# Mutations in a minibinder against a luciferase domain-containing protein

The target was a luciferase domain-containing protein.

Target sequence: MTLALRAMTQLAAWPDLSEARPSCGTGRALRSARDEIVHFHSDHEADLHLTARAIRRYEDHLRGATAVRMVPGSRWVTIRLDVDADIHLLLTLVSVALQSHQAWPAAGDTAPAECNEHRGASLPRTILSGS

Starting binder sequence: SIFEKIADRLEKLSKSDDEAERILFRILRLIVKDFEENGISEKKLFEVIFKILHHAIKYHNEPSFKEFKEKMKEFLKFVEELEKEYKKKKK

Predicted structure:
């Protein structure tokens, strides 16, 4: 079982989340009410929908995490899934994201999801794994 | 203050070798500092911390989470005791 499938299996069991068709058109998505929270586009990454407020407040600490990739202007962060500890990080951040969406639902998150599937190309990566 | 006590505990917890533990406790510490700086109530702080930790403890069911969950439960117990003290002072 891939790490992404393990993570999705855990998250799909949460009563706050249900599988939905991703608005970006590819992969698999988990949604809470009308908010898409997580997208899976590969076996090795997940895109997590944080609010704009959460991104602004947590940015410096999120940038310090080796598994997290920030995209300027995005309300989504990308979490690499290479080891079991990455699943722990993802699930933890999903709990944070769910709270953030409930606390600040008027942040304009009703627009179609603009996940990071194609947005990484606009961000220079000075430290790139190449995988 | 309640904010300072919680932030200090979160700083200690954030010195873990586990990246997920570090990130969670650092984010929680940022939430605490943000609430303090913006005048958000202790009541709201307790609600947010309880919601995040109760959710994580209840639904993170992989066996490899066991030690992480125990740290979350210990921190949650600490915050619960502070909430009880806070409620007594408010009377």

All structures and binding outcomes described here were computed, and none was measured.

1. The loop mutation E62Q left predicted affinity about the same as in the starting design, the first reference. Binder E62 had formed a salt bridge with target R6 and packed against Q10, whereas the neutral glutamine lay against target D84. The salt bridge therefore seemed dispensable here. The reference was retained.

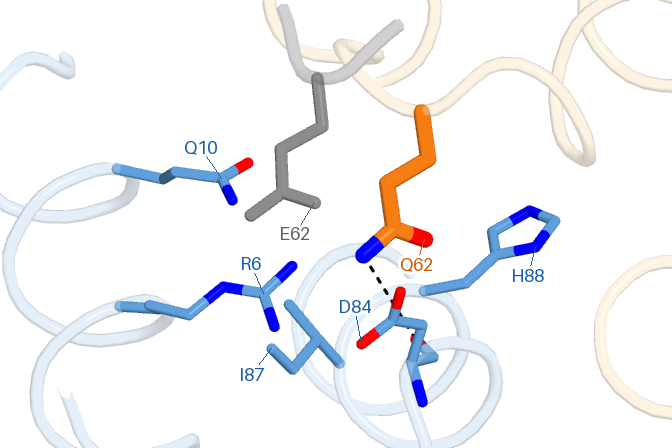
E62Q near target R6, Q10 and D84, with the old side chain gray, the new one orange and target residues blue. Here and below, any dashes link polar atoms that lie close in one sampled model; the description keeps to bonds found in a majority of the models.

2. Together, H55L and Y59F in helix 3 and H60L in the following loop made little difference to predicted binding. L55 still touched target W14 but lost histidine's hydrogen bond to D16. F59 kept target W14 and exchanged P15 for L91, while L60 gave up packing on target L91 and T92. The added hydrophobicity brought no net benefit, and the mutant was set aside.

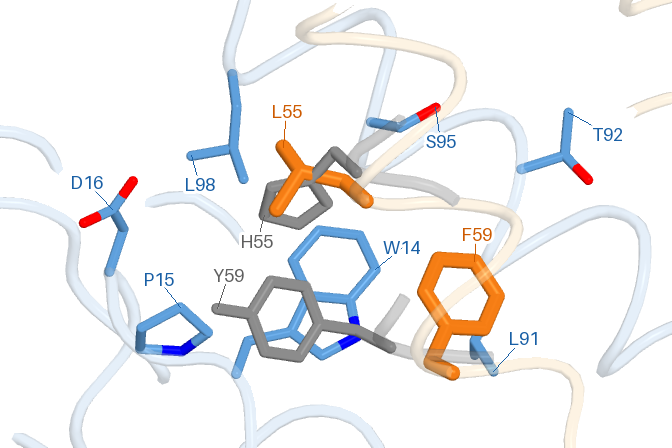
Y59F and H55L beside target W14, P15, D16 and L91.

3. Predicted affinity held steady with L30I and I31V in helix 2, combined with Y59F. Binder I30 kept leucine's contacts with target Y58 and H61 and added R57. The smaller V31 still reached target Y58, and F59 packed on W14 and P15 without needing a hydroxyl. These conservative exchanges largely preserved the packing, and the reference stood.

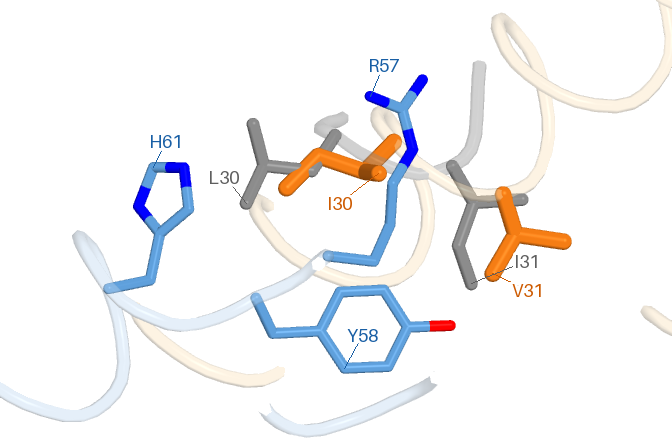
L30I and I31V near target R57, Y58 and H61.

4. E62D was predicted neither to improve nor to impair binding appreciably. The shorter acid kept the salt bridge to target R6 but no longer packed on Q10, and binder F68 gained contact with target H88. The loop apparently tolerated either length, and E62 stayed.

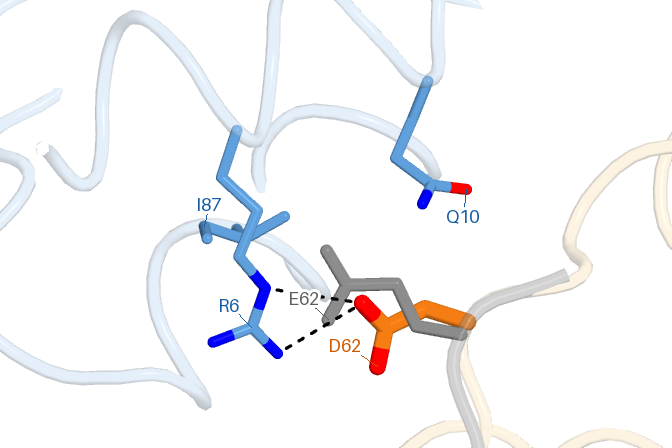
E62D near target R6, Q10 and I87.

5. A mutant with I23K and R26F in helix 2 was predicted to bind more weakly. Binder I23 had packed on target A65 and L89, and R26 on target H61. The mutant could not be placed reliably, so its contacts were unknown. A charged lysine may have suited that nonpolar patch poorly, but the phenylalanine could also have been responsible. Neither was kept.

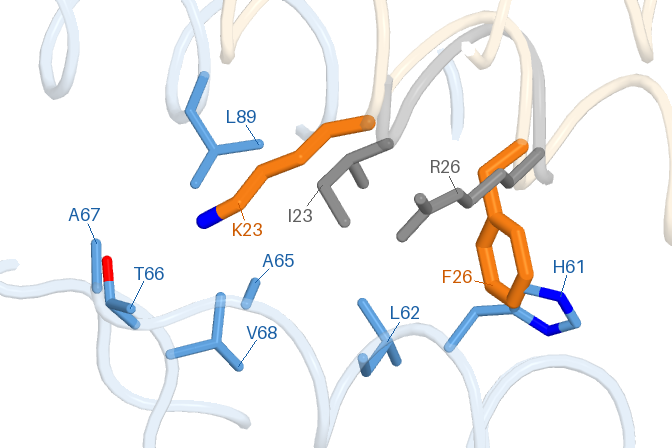
I23K and R26F, laid onto the reference pose, near target H61, A65 and L89.

6. Predicted affinity fell with I23P and D34E in helix 2 and the loop mutation N61D, and the mutant was dropped. Binder D34 had formed salt bridges with target R53 and R57, while N61 had no stable contact. No dependable binding geometry emerged. Proline lacks the backbone NH needed within a helix and may have distorted the segment facing target A65 and L89, although its effect was not isolated.

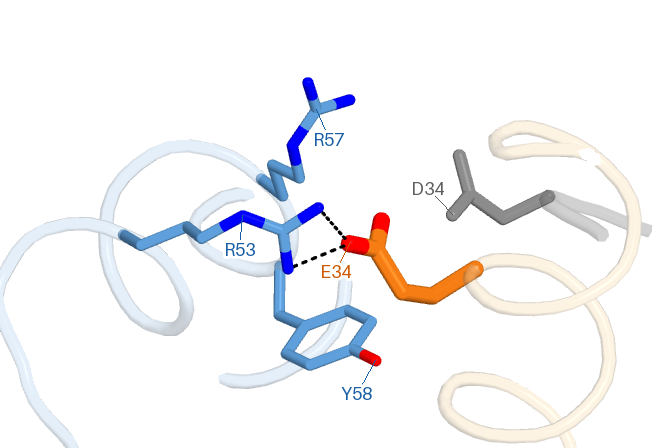
D34E near target R53, R57 and Y58.

7. The loop mutation I40R was predicted to improve binding. Neither isoleucine nor arginine made a persistent target contact, and the only gain was packing between binder E62 and target I87. The contacts did not readily explain the result. This mutant became the reference.

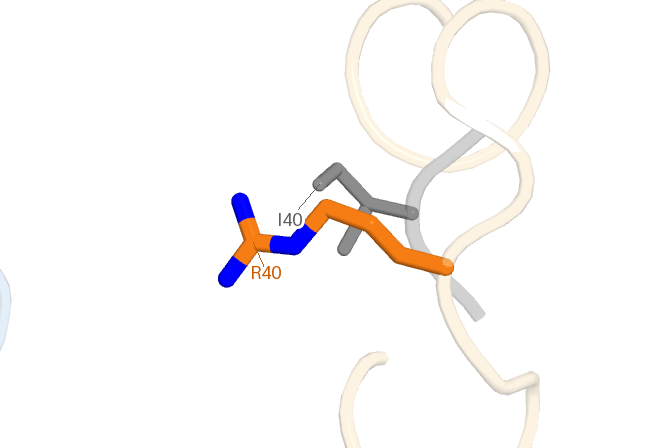
I40R, with no target residue close enough to be drawn.

8. Combining E19D and L24V in helix 2 with E62L lowered predicted affinity. Binder E19 had packed on target A65 and T66 and hydrogen-bonded to T66, including its backbone. The shorter D19 lost the packing and the backbone bond. V24 still touched target T92, but L62 only grazed R6, losing that salt bridge and a hydrogen bond to Q10. The loss of polar contacts at both sites may have contributed, and the mutant was discarded.

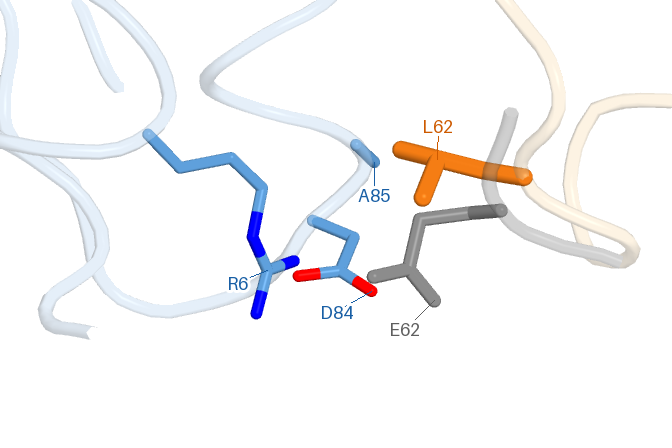
E62L near target R6, D84 and A85, with the old binder laid onto the new pose.

9. D34Q, A56D in helix 3 and F65L in helix 4 were jointly predicted to impair binding. Binder Q34 packed on target R57 but could not form aspartate's salt bridge. D56 brought a charge to the edge of target L91, T92 and S95, while L65 maintained contact with H88. Nearby, binder Y59 and H60 lost hydrogen bonds to target W14 and L91. Removing a paired charge and introducing an unpaired one were both plausible costs. The reference was unchanged.

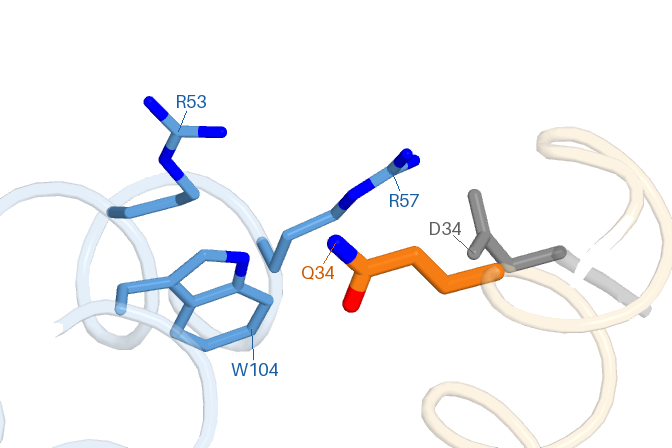
D34Q near target R53, R57 and W104.

10. Predicted affinity fell steeply with E19Q, Y59Q and F65V. In the reference, binder E19 engaged target A65 and T66, Y59 packed on W14 and P15, and F65 lay against H88. The mutant's position on the target was uncertain. Removing both aromatic rings probably sacrificed broad packing surfaces, though the lost charge at position 19 could also have mattered. All were rejected.

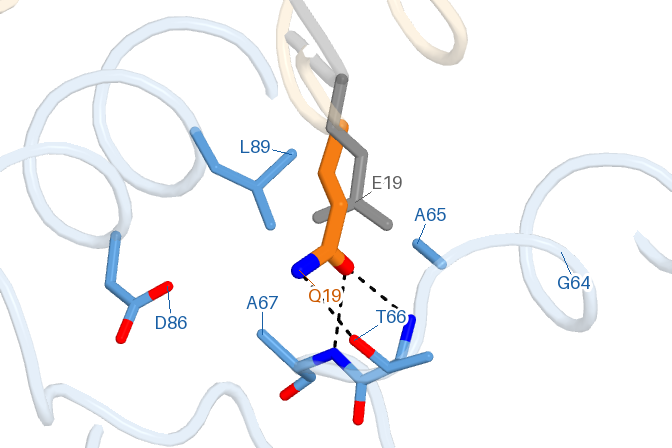
E19Q near target A65, T66 and D86.

11. The mutant carrying H55Y and N61K was predicted to bind more tightly. Binder H55 had by now only brushed target D16 and S95, whereas tyrosine packed on W14, P15, D16 and L98 and hydrogen-bonded to D16. K61 gained a backbone hydrogen bond with target Q10, and binder H60 shifted from target W14 and T92 toward H88. A ring bearing a hydroxyl seemed well matched to a nonpolar patch bordered by an acid, although tyrosine was not tested alone. Both mutations entered the reference.

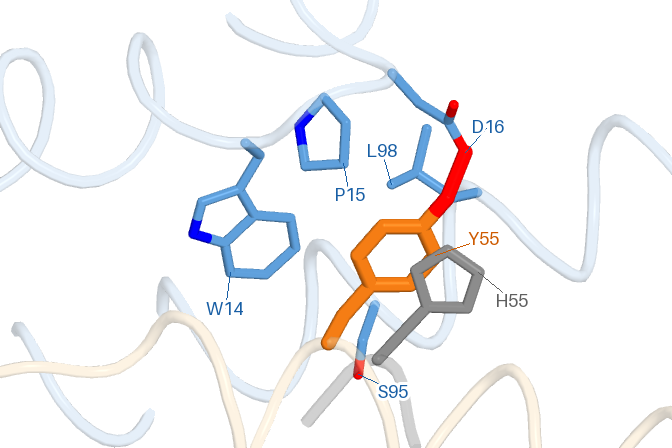
H55Y beside target W14, P15, D16 and L98.

12. E19Q, L30P and Y59D together were predicted to impair binding severely and were not adopted. Binder L30 had packed on target Y58 and H61, and the mutant yielded no trustworthy arrangement. Proline may have disrupted helix 2, and aspartate was probably a poor substitute for the ring against target W14 and P15. As in mutant 10, the effect of E19Q could not be separated from the loss of Y59.

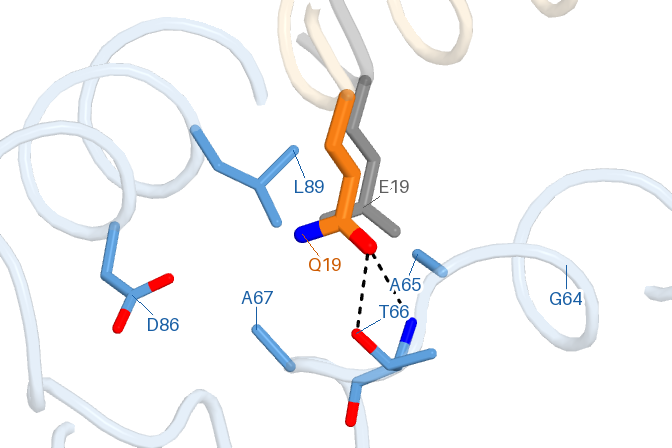
E19Q beside target G64, A65 and T66.

13. With A20T, L30D and N38E, all in helix 2, predicted affinity rose sharply. Binder T20 kept target L89 and exchanged H88 for T92. D30 still packed on target Y58, but added a salt bridge to R57 and a hydrogen bond to H61. E38, replacing an asparagine without lasting contacts, paired with target R53 and both packed on and hydrogen-bonded to W104. Binder D34 also regained its bridge to R53, and I31 moved from target Y58 to W104. The row of acids along one helical face probably complemented the target's arginines. All three mutations were carried forward.

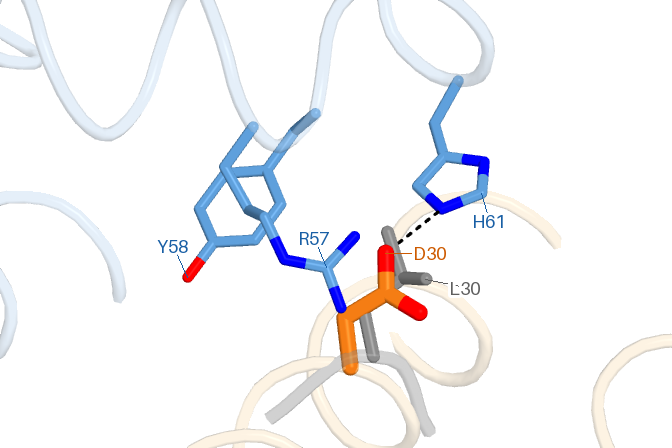
L30D near target R57, Y58 and H61.

14. A large drop in predicted affinity followed I23Y, D34E and K61R. Binder Y23 extended beyond isoleucine's contact with target A65 to H61 and G64, forming hydrogen bonds to the target backbone. However, binder E19 lost its packing on A65 and a hydrogen bond to T66. E34 kept the salt bridge to target R53 but lost that to R57, which paired with binder E37 instead. R61 preserved the backbone bond to target Q10. The bulkier side chains may have displaced better interactions than they created, and the reference was kept.

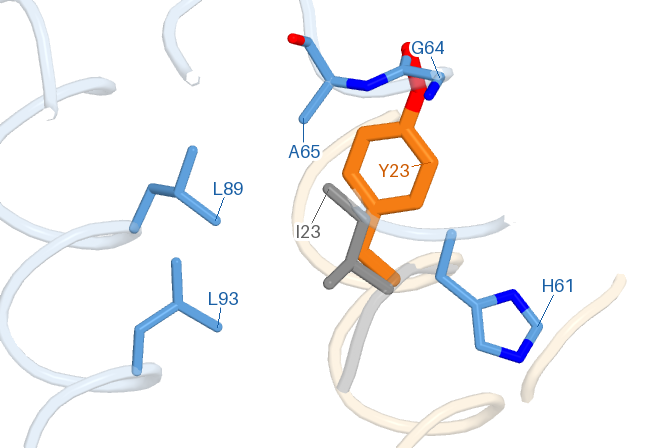
I23Y near target H61, G64, A65 and L89.

15. S14G in helix 1, R29K in helix 2 and A56L were together predicted to improve binding. Binder positions 14 and 29 had no sustained target contact before or after. Alanine 56 had none either, but leucine reached target W14, L91, T92 and S95. Filling this partly nonpolar space was the likeliest source of the gain, consistent with the poorer result for the mutant containing A56D. All three passed into the reference.

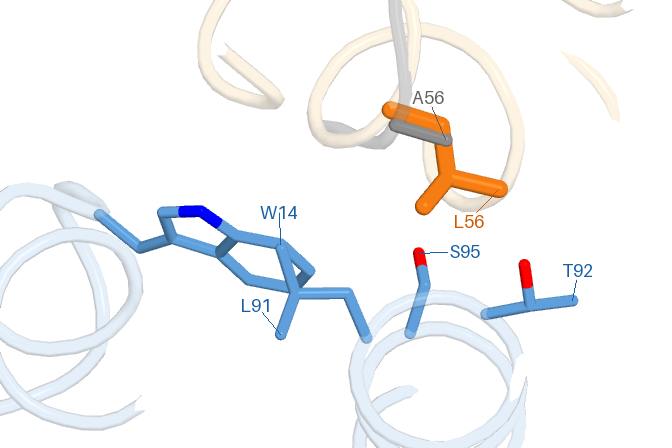
A56L among target W14, L91, T92 and S95.

16. Predicted binding was essentially unaltered by S1N and D18N in loops and L76Y in helix 4. None of these binder positions engaged the target consistently in either form, which probably explained the tolerance. Binder H60 lost its hydrogen bond to target H88 without evident cost. The mutations were left out.

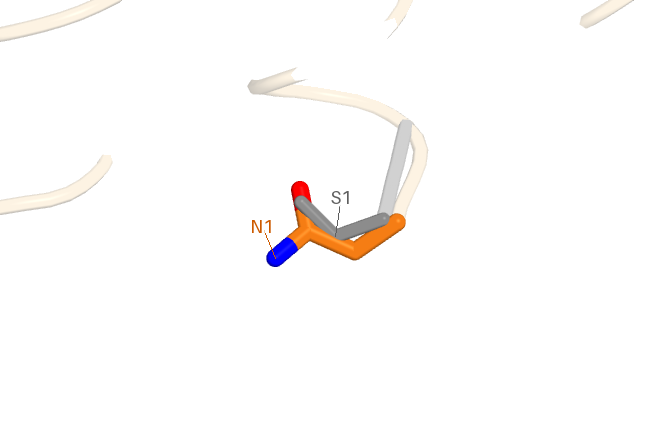
S1N, with no target residue near enough to be shown.

17. E38D, K51S in helix 3 and F65M gave a mutant predicted to bind more weakly. The shorter D38 lost glutamate's contacts with target R53 and W104. Binder S51 lost lysine's salt bridge to target D16 and only skimmed Q99, while M65 still packed on H88. Binder D34 also parted from target R53. Insufficient reach at positions 38 and 51 was a likely cause, and the reference remained.

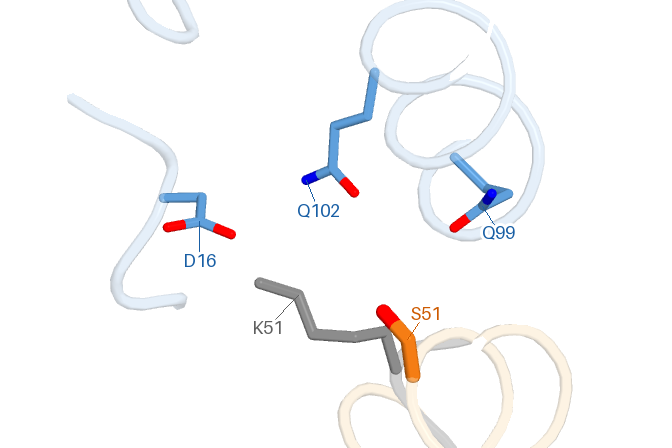
K51S near target D16, Q99 and Q102.

18. H60L left predicted affinity roughly level. Leucine kept histidine's packing on target H88 and L91 but lost the hydrogen bond to H88, while binder Y59 gained contact with target A13. As in mutant 16, that bond appeared expendable. H60 was retained.

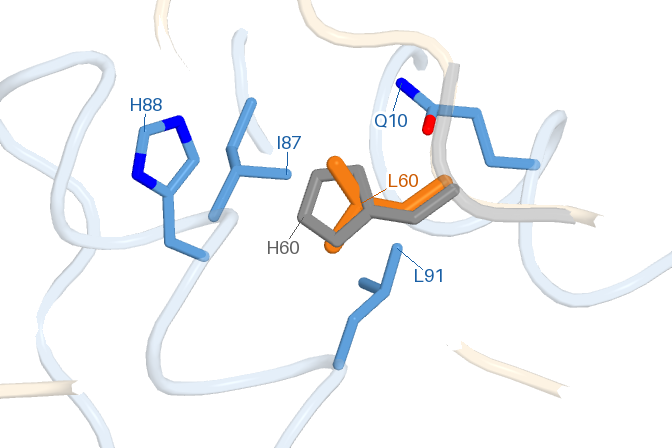
H60L near target Q10, I87, H88 and L91.

The best design was mutant 15, predicted to bind much more tightly than the starting design. It carried S14G, A20T, R29K, L30D, N38E, I40R, H55Y, A56L and N61K.

Final binder sequence: SIFEKIADRLEKLGKSDDETERILFRILKDIVKDFEEEGRSEKKLFEVIFKILHYLIKYHKEPSFKEFKEKMKEFLKFVEELEKEYKKKKK

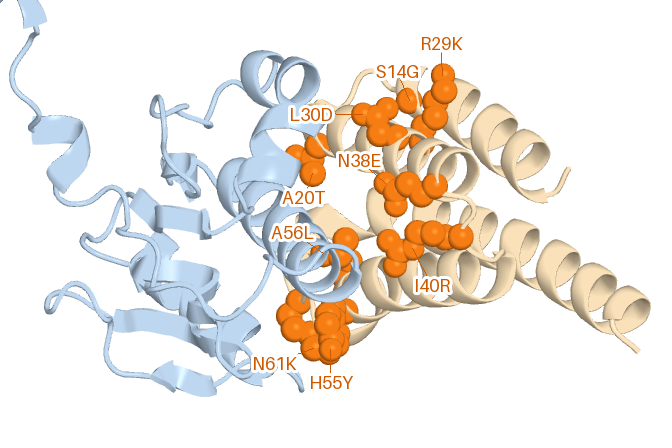
The final complex, with the target pale blue, the binder pale orange and side chains differing from the start as orange spheres.

The predictions favored acids at binder positions 30, 34 and 38, facing target R53 and R57, with glutamate's reach at 38 also engaging W104. On helix 3, they favored lysine at 51 opposite target D16, tyrosine at 55, leucine at 56 and an aromatic ring at 59, the last three packing around target W14. Binder E19 against target T66 and I23 against A65 were best preserved, and F65 remained against target H88. Arginine was favored at 40, and in the final model it hydrogen-bonded to the backbone of target A103. Position 60 tolerated leucine, and position 62 glutamine or aspartate.

The predictions disfavored mutants with proline in helix 2, charge or bulk at 23, an acid at 56, nonaromatic polar residues at 59, or shortened side chains at 19, 38 and 51. Most of these preferences were inferred from combined mutations, so individual contributions remained uncertain.